# Tuning antibody loops against a DUF1059 protein

The target is a small DUF1059 domain-containing protein from an unclassified Acidobacteriota bacterium, and the sequence here may be just one domain of it.

Target: MAKVLKCGEVFAGCDTVIYGKDEDEVLAKEEQHARDDHNMTMIPMDTIKEMANHIQDGAQPRRRWFGFR

Starting antibody Fv: VH: QVQLVQSGAEVKKPGSSVKVSCKASGGTSNYQKLSWVRQAPGQGLEWMGWIDRVRDTTNYAQKFQGRVIITADESSNTAYMELNSLKSEDTAVYYCAKSVDIYDPEGGEYHLIPFAIWGQGTMVTVSS VL: DIVLTQTPLSLPVSLGDQASISCRSSQSLVDDDGDTELHWYLQKPGQSPKLLIYKASNRASGVPDRFSGSGSGTDFTLKISRVEAEDLGVYFCSQSLEKTPYTFGAGTKLELK

Predicted structure:
């Protein structure tokens, strides 16, 4: 089941949305995003758990056939 | 890079228990599962179970169900494996090993690889 | 449980030889995403295992290109094109299919003749 995490639910003011095929991929991507864009070289386990608690079902919107909107 | 450092060797009597620690240090954590694997002298590798640190769940190999307890202490970034009712056949080197997500640029996704990083091992000797 | 059968159990070589190690699984190791969950490790004397090959054919970071993995489904092969002294040790295959216990092959000892 595809998964989504809105980074702003963990890091206030962040507009990034992370998509993945499962929770593990979303967590891996969000951890890398936090290192790159929130200067977190060491991410506390409590923060990782907060990330996981905000992951929800949802697929990244796909471009439609002829749907250049 | 993440390093896994385990507690020192132990000598135990039959019927007692052992608790081995595994401390993660160095680098960022994106692992969800930490496994314990043992190796009797001159023998192969045997998976005992894992803990998912994020979800606080465990999964034990049936052979060890009821004798093994895998726990973690979040404040110290340390996992533990306790094996109860020790027998001489439990004499082995005990390893912790973590999964790693490896980025595949060709497919644009991460792949979870178990046992990617191993601790140095802890020798547990059970003798009367 | 998924049984992994390695052959041979002992492989004596001279330095510079090509070496070939087989791992056969009691059932397919292809997961629901189409990935092959077969991995190879080397354990050098006195050391912990180290990952060599993941998902049948992908070399881990820092692994020399003389190591290659192949196979699919149930039959897998690890090849070393020119054995070096640092390659000696015990090679294990392992599987990581979801919803089954993780298991290892019995190992293949690569040793000098």
């Amino acid at each position: 089941m595809a998964k989504v995490l809105k980074c702003g639910e963990v890091f206030a003011g962040c507009d990034t949305v992370i998509y993945g095929k499962d929770e593990d991929e979303v967590l891996a991507k969000e951890e890398q995003h936090a290192r790159d864009d929130h200067n977190m070289t060491m991410i506390p386990m409590d923060t990782i758990k907060e990330m996981a608690n905000h992951i929800q079902d949802g697929a990244q919107p796909r471009r439609r056939w002829f749907g250049f909107r | 890079q993440v390093q896994l450092v385990q507690s020192g060797a132990e000598v135990k009597k039959p019927g007692s228990s052992v608790k081995v620690s595994c401390k993660a240090s160095g680098g960022t954590s994106n692992y969800q599962k930490l496994s314990w694997v043992r190796q009797a002298p001159g023998q192969g590798l045997e998976w005992m179970g894992w803990i998912d640190r994020v979800r606080d769940t465990t999964n034990y190999a049936q052979k060890f169900q009821g004798r093994v307890i895998i726990t973690a202490d979040e404040s110290s970034n340390t996992a533990y494996m306790e094996l109860n009712s020790l027998k001489s056949e439990d004499t082995a080197v005990y390893y912790c090993a973590k999964s790693v997500d490896i980025y595949d640029p060709e497919g644009g996704e991460y792949h979870l690889i178990p046992f990617a990083i191993w601790g140095q091992g802890t020798m547990v000797t059970v003798s009367s | 449980d998924i049984v992994l059968t390695q052959t041979p159990l002992s492989l004596p070589v001279s330095l510079g030889d090509q070496a070939s190690i087989s791992c056969r699984s009691s059932q397919s190791l292809v997961d629901d995403d189409g990935d092959t969950e077969l991995h190879w490790y080397l354990q050098k004397p006195g050391q912990s295992p180290k990952l060599l090959i993941y998902k049948a054919s992908n070399r881990a970071s820092g692994v020399p290109d003389r190591f290659s993995g192949s196979g699919s489904g149930t039959d897998f092969t690890l090849k070393i094109s020119r054995v070096e002294a640092e390659d000696l040790g015990v090679y294990f295959c392992s599987q990581s299919l979801e919803k089954t216990p993780y298991t290892f092959g019995a190992g293949t000892k690569l040793e000098l003749k």

The site spans a largely helical, highly charged stretch from K21 to R35 and a loop and helix from T41 to A52. Antibody residues are marked VH or VL and numbered sequentially along each chain.

All structures and binding outcomes here are computed, with no experiment behind them. Each candidate mutates the working design, the best so far, and is compared with it. We begin with an Fv that has no reliably predicted binding position.

## 1. VH G27W and R55K

VH G27W with R55K may make the antibody a weaker binder than the working design, according to the prediction. The pair puts a bulky indole in place of a flexible CDR-H1 glycine and swaps one positive side chain for another in CDR-H2. Neither version docks convincingly, so contacts cannot explain the drop.

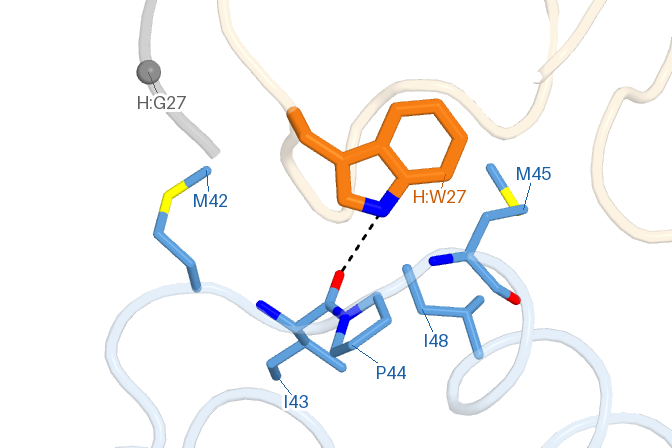
VH G27W near target M42, I43, P44, M45 and I48, with the old binder overlaid on the new pose (old side chain gray, new orange, target blue). Here and below, any dashes link polar atoms that lie close in one sampled model; some don't hold up in repeat predictions, and the text doesn't count them.

## 2. VH R53Y and D56V

Benchmarked against the working design, the VH R53Y and D56V variant ranks lower for predicted binding. Two charged CDR-H2 residues become neutral and more hydrophobic. The placement remains uncertain, leaving no interface to interpret.

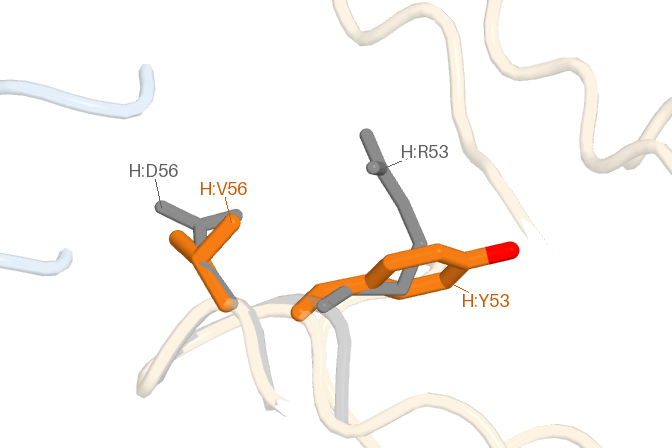
VH R53Y and D56V, with the old binder overlaid on the new pose and no target residue close enough to draw.

## 3. VH T28N and Q32K

VH T28N with Q32K, both in CDR-H1, is expected to raise affinity greatly. A well-defined complex now appears, in which VH K32 forms a salt bridge with target E31 and VH N28 just grazes target R35 and M42.

Replacing a neutral glutamine with a positive lysine suits this acidic helix and plausibly anchors the loop, though the mutations arrive together and neither can claim sole credit. This becomes the working design.

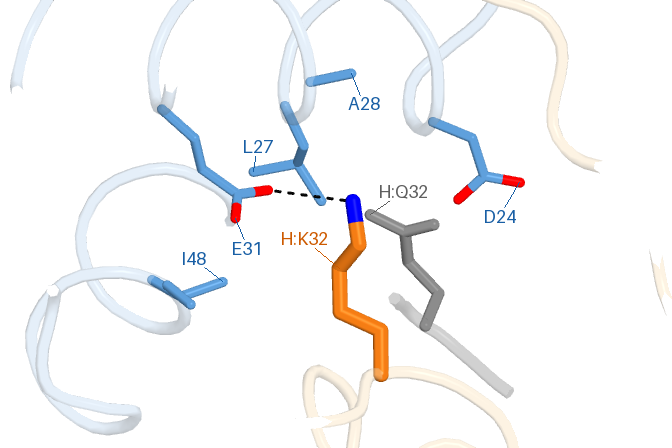
VH Q32K with target D24, L27, A28, E31 and I48.

## 4. VH G27V

VH G27V may leave the antibody about as potent in the model as the working design. The CDR-H1 glycine only brushes target M42, and valine makes no lasting contact, suggesting a peripheral position. A new hydrogen bond from VH H111 to target K21 brings no clear benefit, and glycine stays.

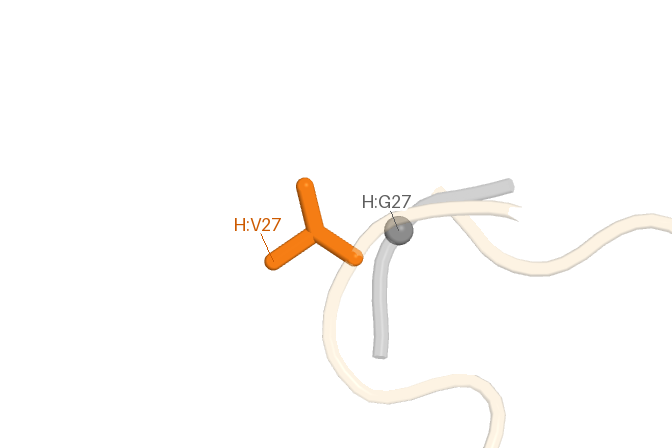
VH G27V, with no target residue close enough to draw.

## 5. VH K32R

Against the working design, VH K32R ranks lower for predicted binding. The charge is conserved, but its partner changes: lysine pairs with target E31, whereas arginine pairs with D24 and leans on L27. VH R55 meanwhile loses its own salt bridge to D24 and contacts target A52 instead.

The larger guanidinium group seems to rearrange the charge network unhelpfully, so a positive charge alone may not be enough here.

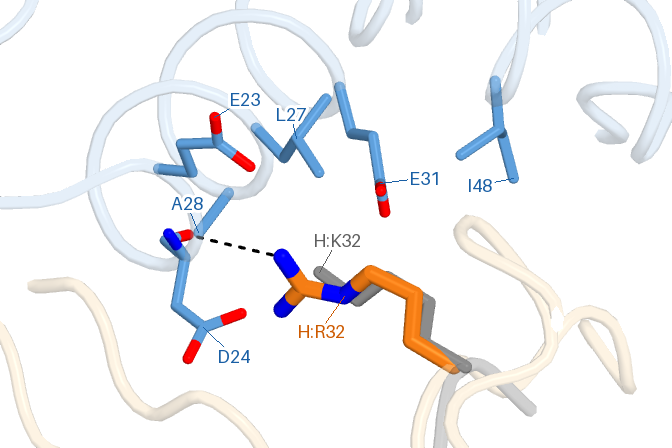
VH K32R with target E23, D24, L27, A28, E31 and I48.

## 6. VH Y110E

VH Y110E is expected to lower affinity sharply. The CDR-H3 tyrosine rests on target A28 and K29 and makes a backbone hydrogen bond to E25. With glutamate, the complex is no longer reliably predicted. Losing the ring's packing surface while adding negative charge beside an acidic helix is a likely cause.

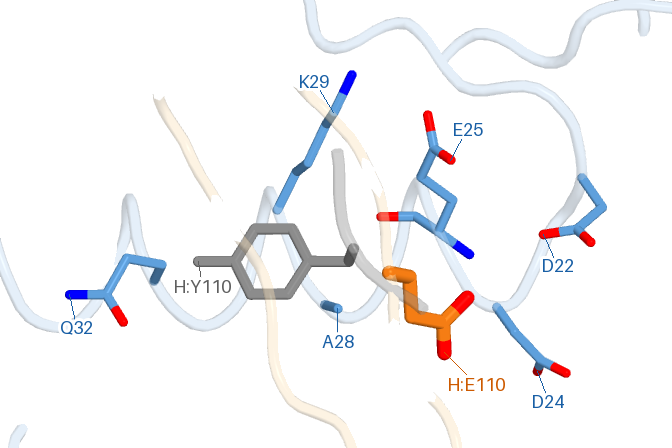
VH Y110E with target D22, D24, E25, A28, K29 and Q32.

## 7. VH R53K and G108A

VH R53K with G108A may render the antibody less potent, the model suggests. In CDR-H2, arginine lies against target M45, while lysine only skims M45 and K49. In CDR-H3, glycine's faint contact with target E25 and K29 vanishes with alanine, and VH Y110 loses its backbone hydrogen bond to E25.

VH Y103 and R55 gain some packing, apparently too little to compensate. Looser contact at M45 or an altered CDR-H3 shape could each be responsible.

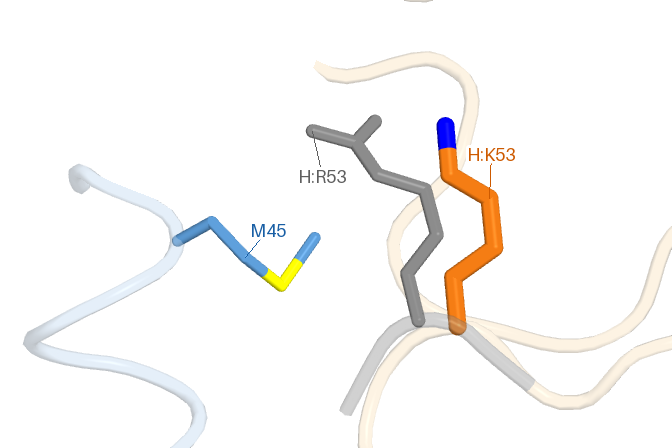
VH R53K with target M45.

## 8. VH Y110F and VL D33Y

The VH Y110F and VL D33Y variant ranks about level with the working design for predicted binding. Phenylalanine still covers target A28 and K29 and reaches Q32, although the backbone hydrogen bond to E25 goes. In CDR-L1, tyrosine replaces an aspartate uncomfortably near target D22, contacts K21 and D22, and hydrogen bonds to the K21 backbone. Elsewhere, VH N30 slips off target M45.

Gains and losses may cancel, but the tyrosine hydroxyl at VH 110 looks less important than its ring. Neither mutation is kept.

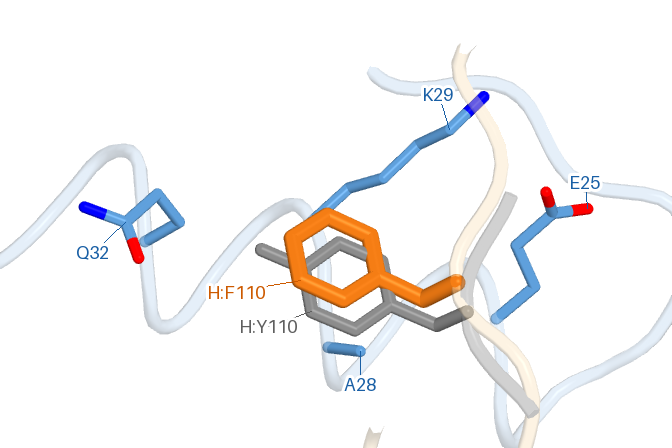
VH Y110F with target E25, A28, K29 and Q32.

## 9. VH D101N

VH D101N is expected to lower affinity. This CDR-H3 aspartate touches target A28 and sits near the like-charged E31. Asparagine keeps the contact and removes the apparent repulsion, so the contacts do not account for the decline.

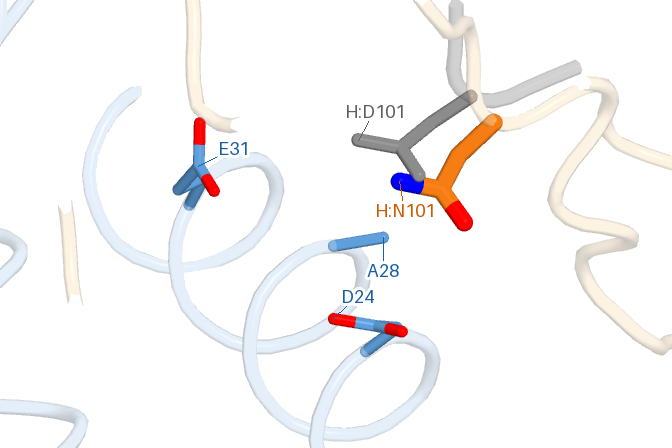
VH D101N with target D24, A28 and E31.

## 10. VH E109Y

VH E109Y may make the antibody less potent, by the computed comparison. The CDR-H3 glutamate lies near target E25, another like-charge pairing, while tyrosine settles against E25 and R64 in the target's tail. The loss has no obvious structural explanation, but removing this negative charge evidently does not guarantee a gain.

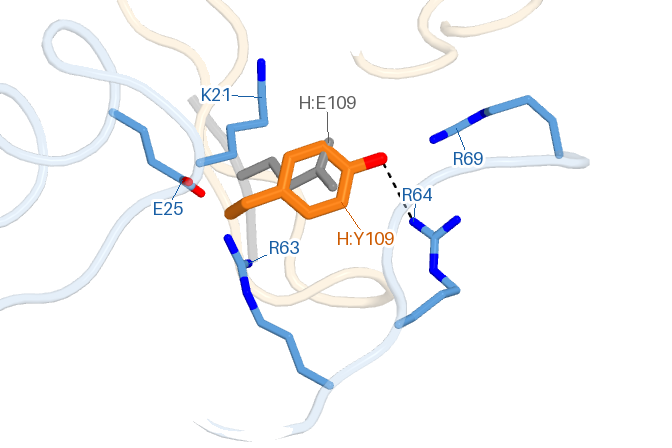
VH E109Y with target K21, E25, R63, R64 and R69.

## 11. VH V54A and D56Y

Benchmarked against the working design, VH V54A with D56Y ranks far lower for predicted binding. In CDR-H2, V54 nestles against target I48 and D56 forms a salt bridge with K49. After mutation, the model finds no dependable placement.

Alanine offers less hydrophobic surface and tyrosine cannot supply the negative charge, so either change, or both, could undo the grip on this helix.

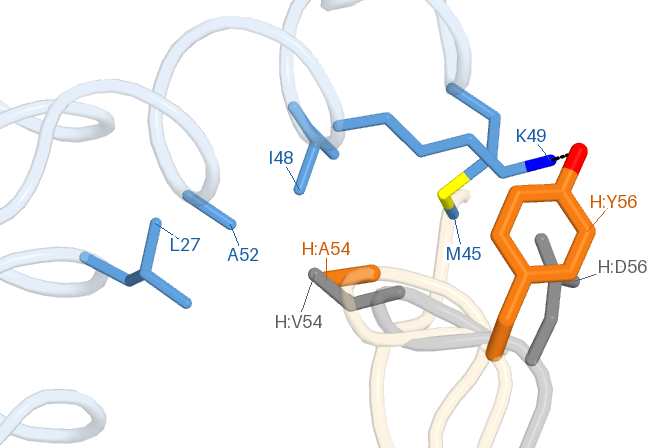
VH V54A and D56Y with target L27, M45, I48, K49 and A52.

## 12. VH K33H and V54W

VH K33H with V54W is expected to lower affinity steeply, and again no convincing complex forms. Before mutation, K33 in CDR-H1 makes a salt bridge with target D24 and V54 in CDR-H2 meets target I48.

Mostly neutral histidine is a poor substitute in an ion pair, and tryptophan may be too large for valine's space. Their effects cannot be separated, but both smaller and larger replacements for V54 have now featured in severe losses.

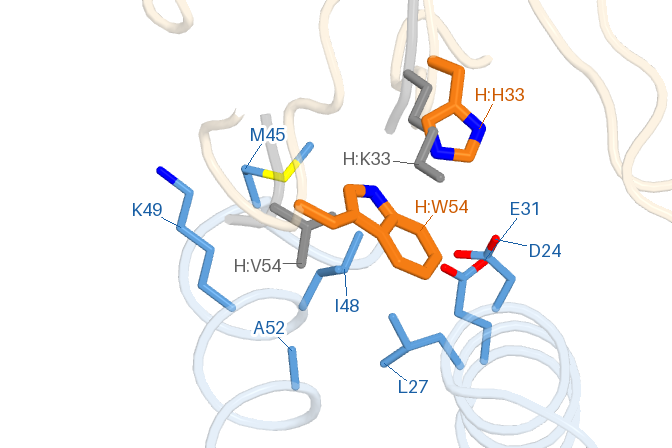
VH V54W and K33H with target D24, L27, E31, M45, I48, K49 and A52.

## 13. VH G27S

VH G27S may leave predicted potency roughly unchanged. Like valine, serine gives up glycine's fleeting contact with target M42 and finds no steady partner. This CDR-H1 position seems to tolerate modest side chains, polar or hydrophobic, without profiting from them. Glycine stays.

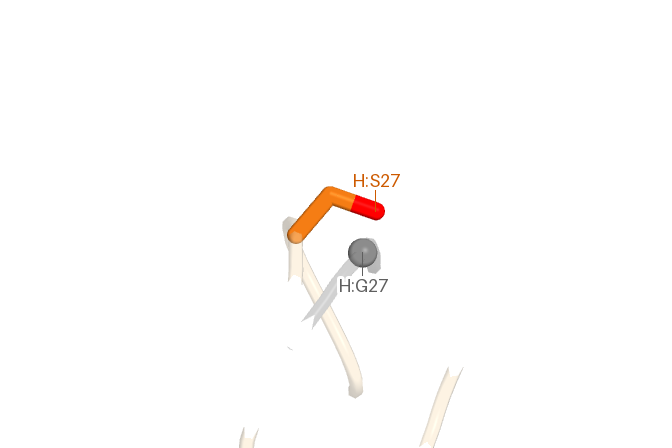
VH G27S, with no target residue close enough to draw.

## 14. VH Y110W

Against the working design, VH Y110W ranks higher for predicted binding. Tryptophan keeps tyrosine's backbone hydrogen bond to target E25 and its contact with A28 and K29, and extends the packing to E25 and Q32. Nearby, VH H111 gains a hydrogen bond to target K21, and VH E109 no longer crowds E25.

Alongside the phenylalanine and glutamate results, this suggests that a broad aromatic face suits the spot. Even a charged helix offers nonpolar surface, through alanine and the carbon stems of its longer side chains. W110 joins the working design.

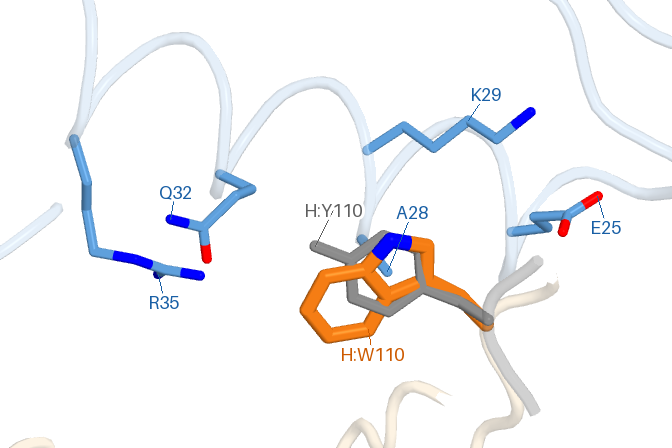
VH Y110W with target E25, A28, K29, Q32 and R35.

## 15. VH Y31F and E109H

VH Y31F with E109H is expected to raise affinity. In CDR-H1, either ring at position 31 makes only glancing contact with target M45. In CDR-H3, E109 by now forms a salt bridge with target K21, and histidine trades this for packing against K21 and E25 plus a hydrogen bond to E25. The VH W110 contact with Q32 and the VH H111 bond to K21 both lapse.

Histidine may fit because it is compact and hydrogen bonds to E25, which tyrosine did not do here. That comparison involves a different background, however, and Y31F could also contribute. Both mutations are carried forward.

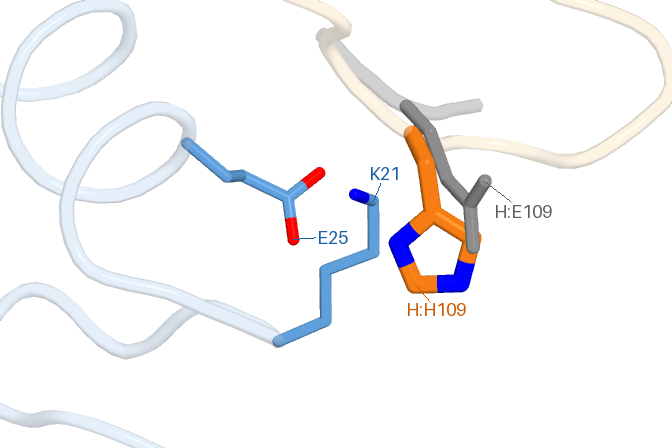
VH E109H with target K21 and E25.

## 16. VH R53I and D56H

VH R53I with D56H may render the antibody less potent, according to the model. In CDR-H2, isoleucine preserves arginine's contact with target M45, but histidine merely rests against K49 where aspartate formed a salt bridge. VH V54 also loses touch with target I48.

The missing ion pair is a plausible cause, although neither position is ever mutated alone. The working design stands.

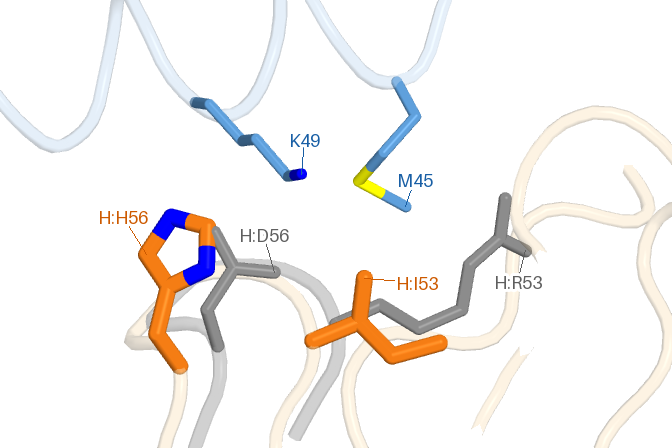
VH R53I and D56H with target M45 and K49.

## What this target wants from a binder

The best design is candidate 15, carrying VH T28N, Y31F, Q32K, E109H and Y110W. It has a confidently modelled interface and ranks far above the start for predicted binding.

Final Fv: VH: QVQLVQSGAEVKKPGSSVKVSCKASGGNSNFKKLSWVRQAPGQGLEWMGWIDRVRDTTNYAQKFQGRVIITADESSNTAYMELNSLKSEDTAVYYCAKSVDIYDPEGGHWHLIPFAIWGQGTMVTVSS VL: DIVLTQTPLSLPVSLGDQASISCRSSQSLVDDDGDTELHWYLQKPGQSPKLLIYKASNRASGVPDRFSGSGSGTDFTLKISRVEAEDLGVYFCSQSLEKTPYTFGAGTKLELK

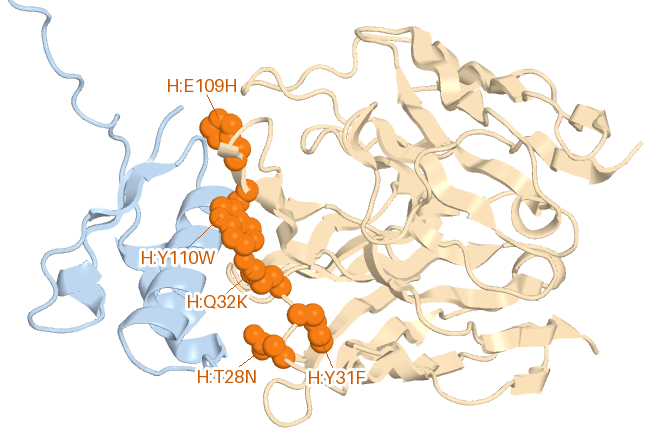
The final complex, with the target pale blue, the binder pale orange and side chains that differ from the start as orange spheres.

Along the target's acidic helix, the predictions favor precisely placed positive charges: lysine at VH 32 for E31, and arginine at VH 55 for E23 and D24. They also favor a large aromatic at VH 110, preferably tryptophan, over E25, A28 and K29. Beside it, histidine at VH 109 meets K21 and E25, and VH L112 leans on D24.

Around the other helix, they favor the original CDR-H2, with VH R53 against target M45, a medium-sized hydrophobe at VH 54 against I48, and aspartate at VH 56 for K49, though this evidence comes from paired mutations. VH N30 adds a hydrogen bond to the target I43 backbone, while salt bridges link framework VH E74 to K49 and VL D35 to K21.

The predictions argue against glutamate at VH 110, arginine at VH 32 and tyrosine at VH 109, and more tentatively against resizing VH V54 or replacing VH K33, R53 or D56. VH 27 offers little to gain. Nor do they reward removing every like-charge pairing: VH D101 sits near target E31 and is still favored over asparagine.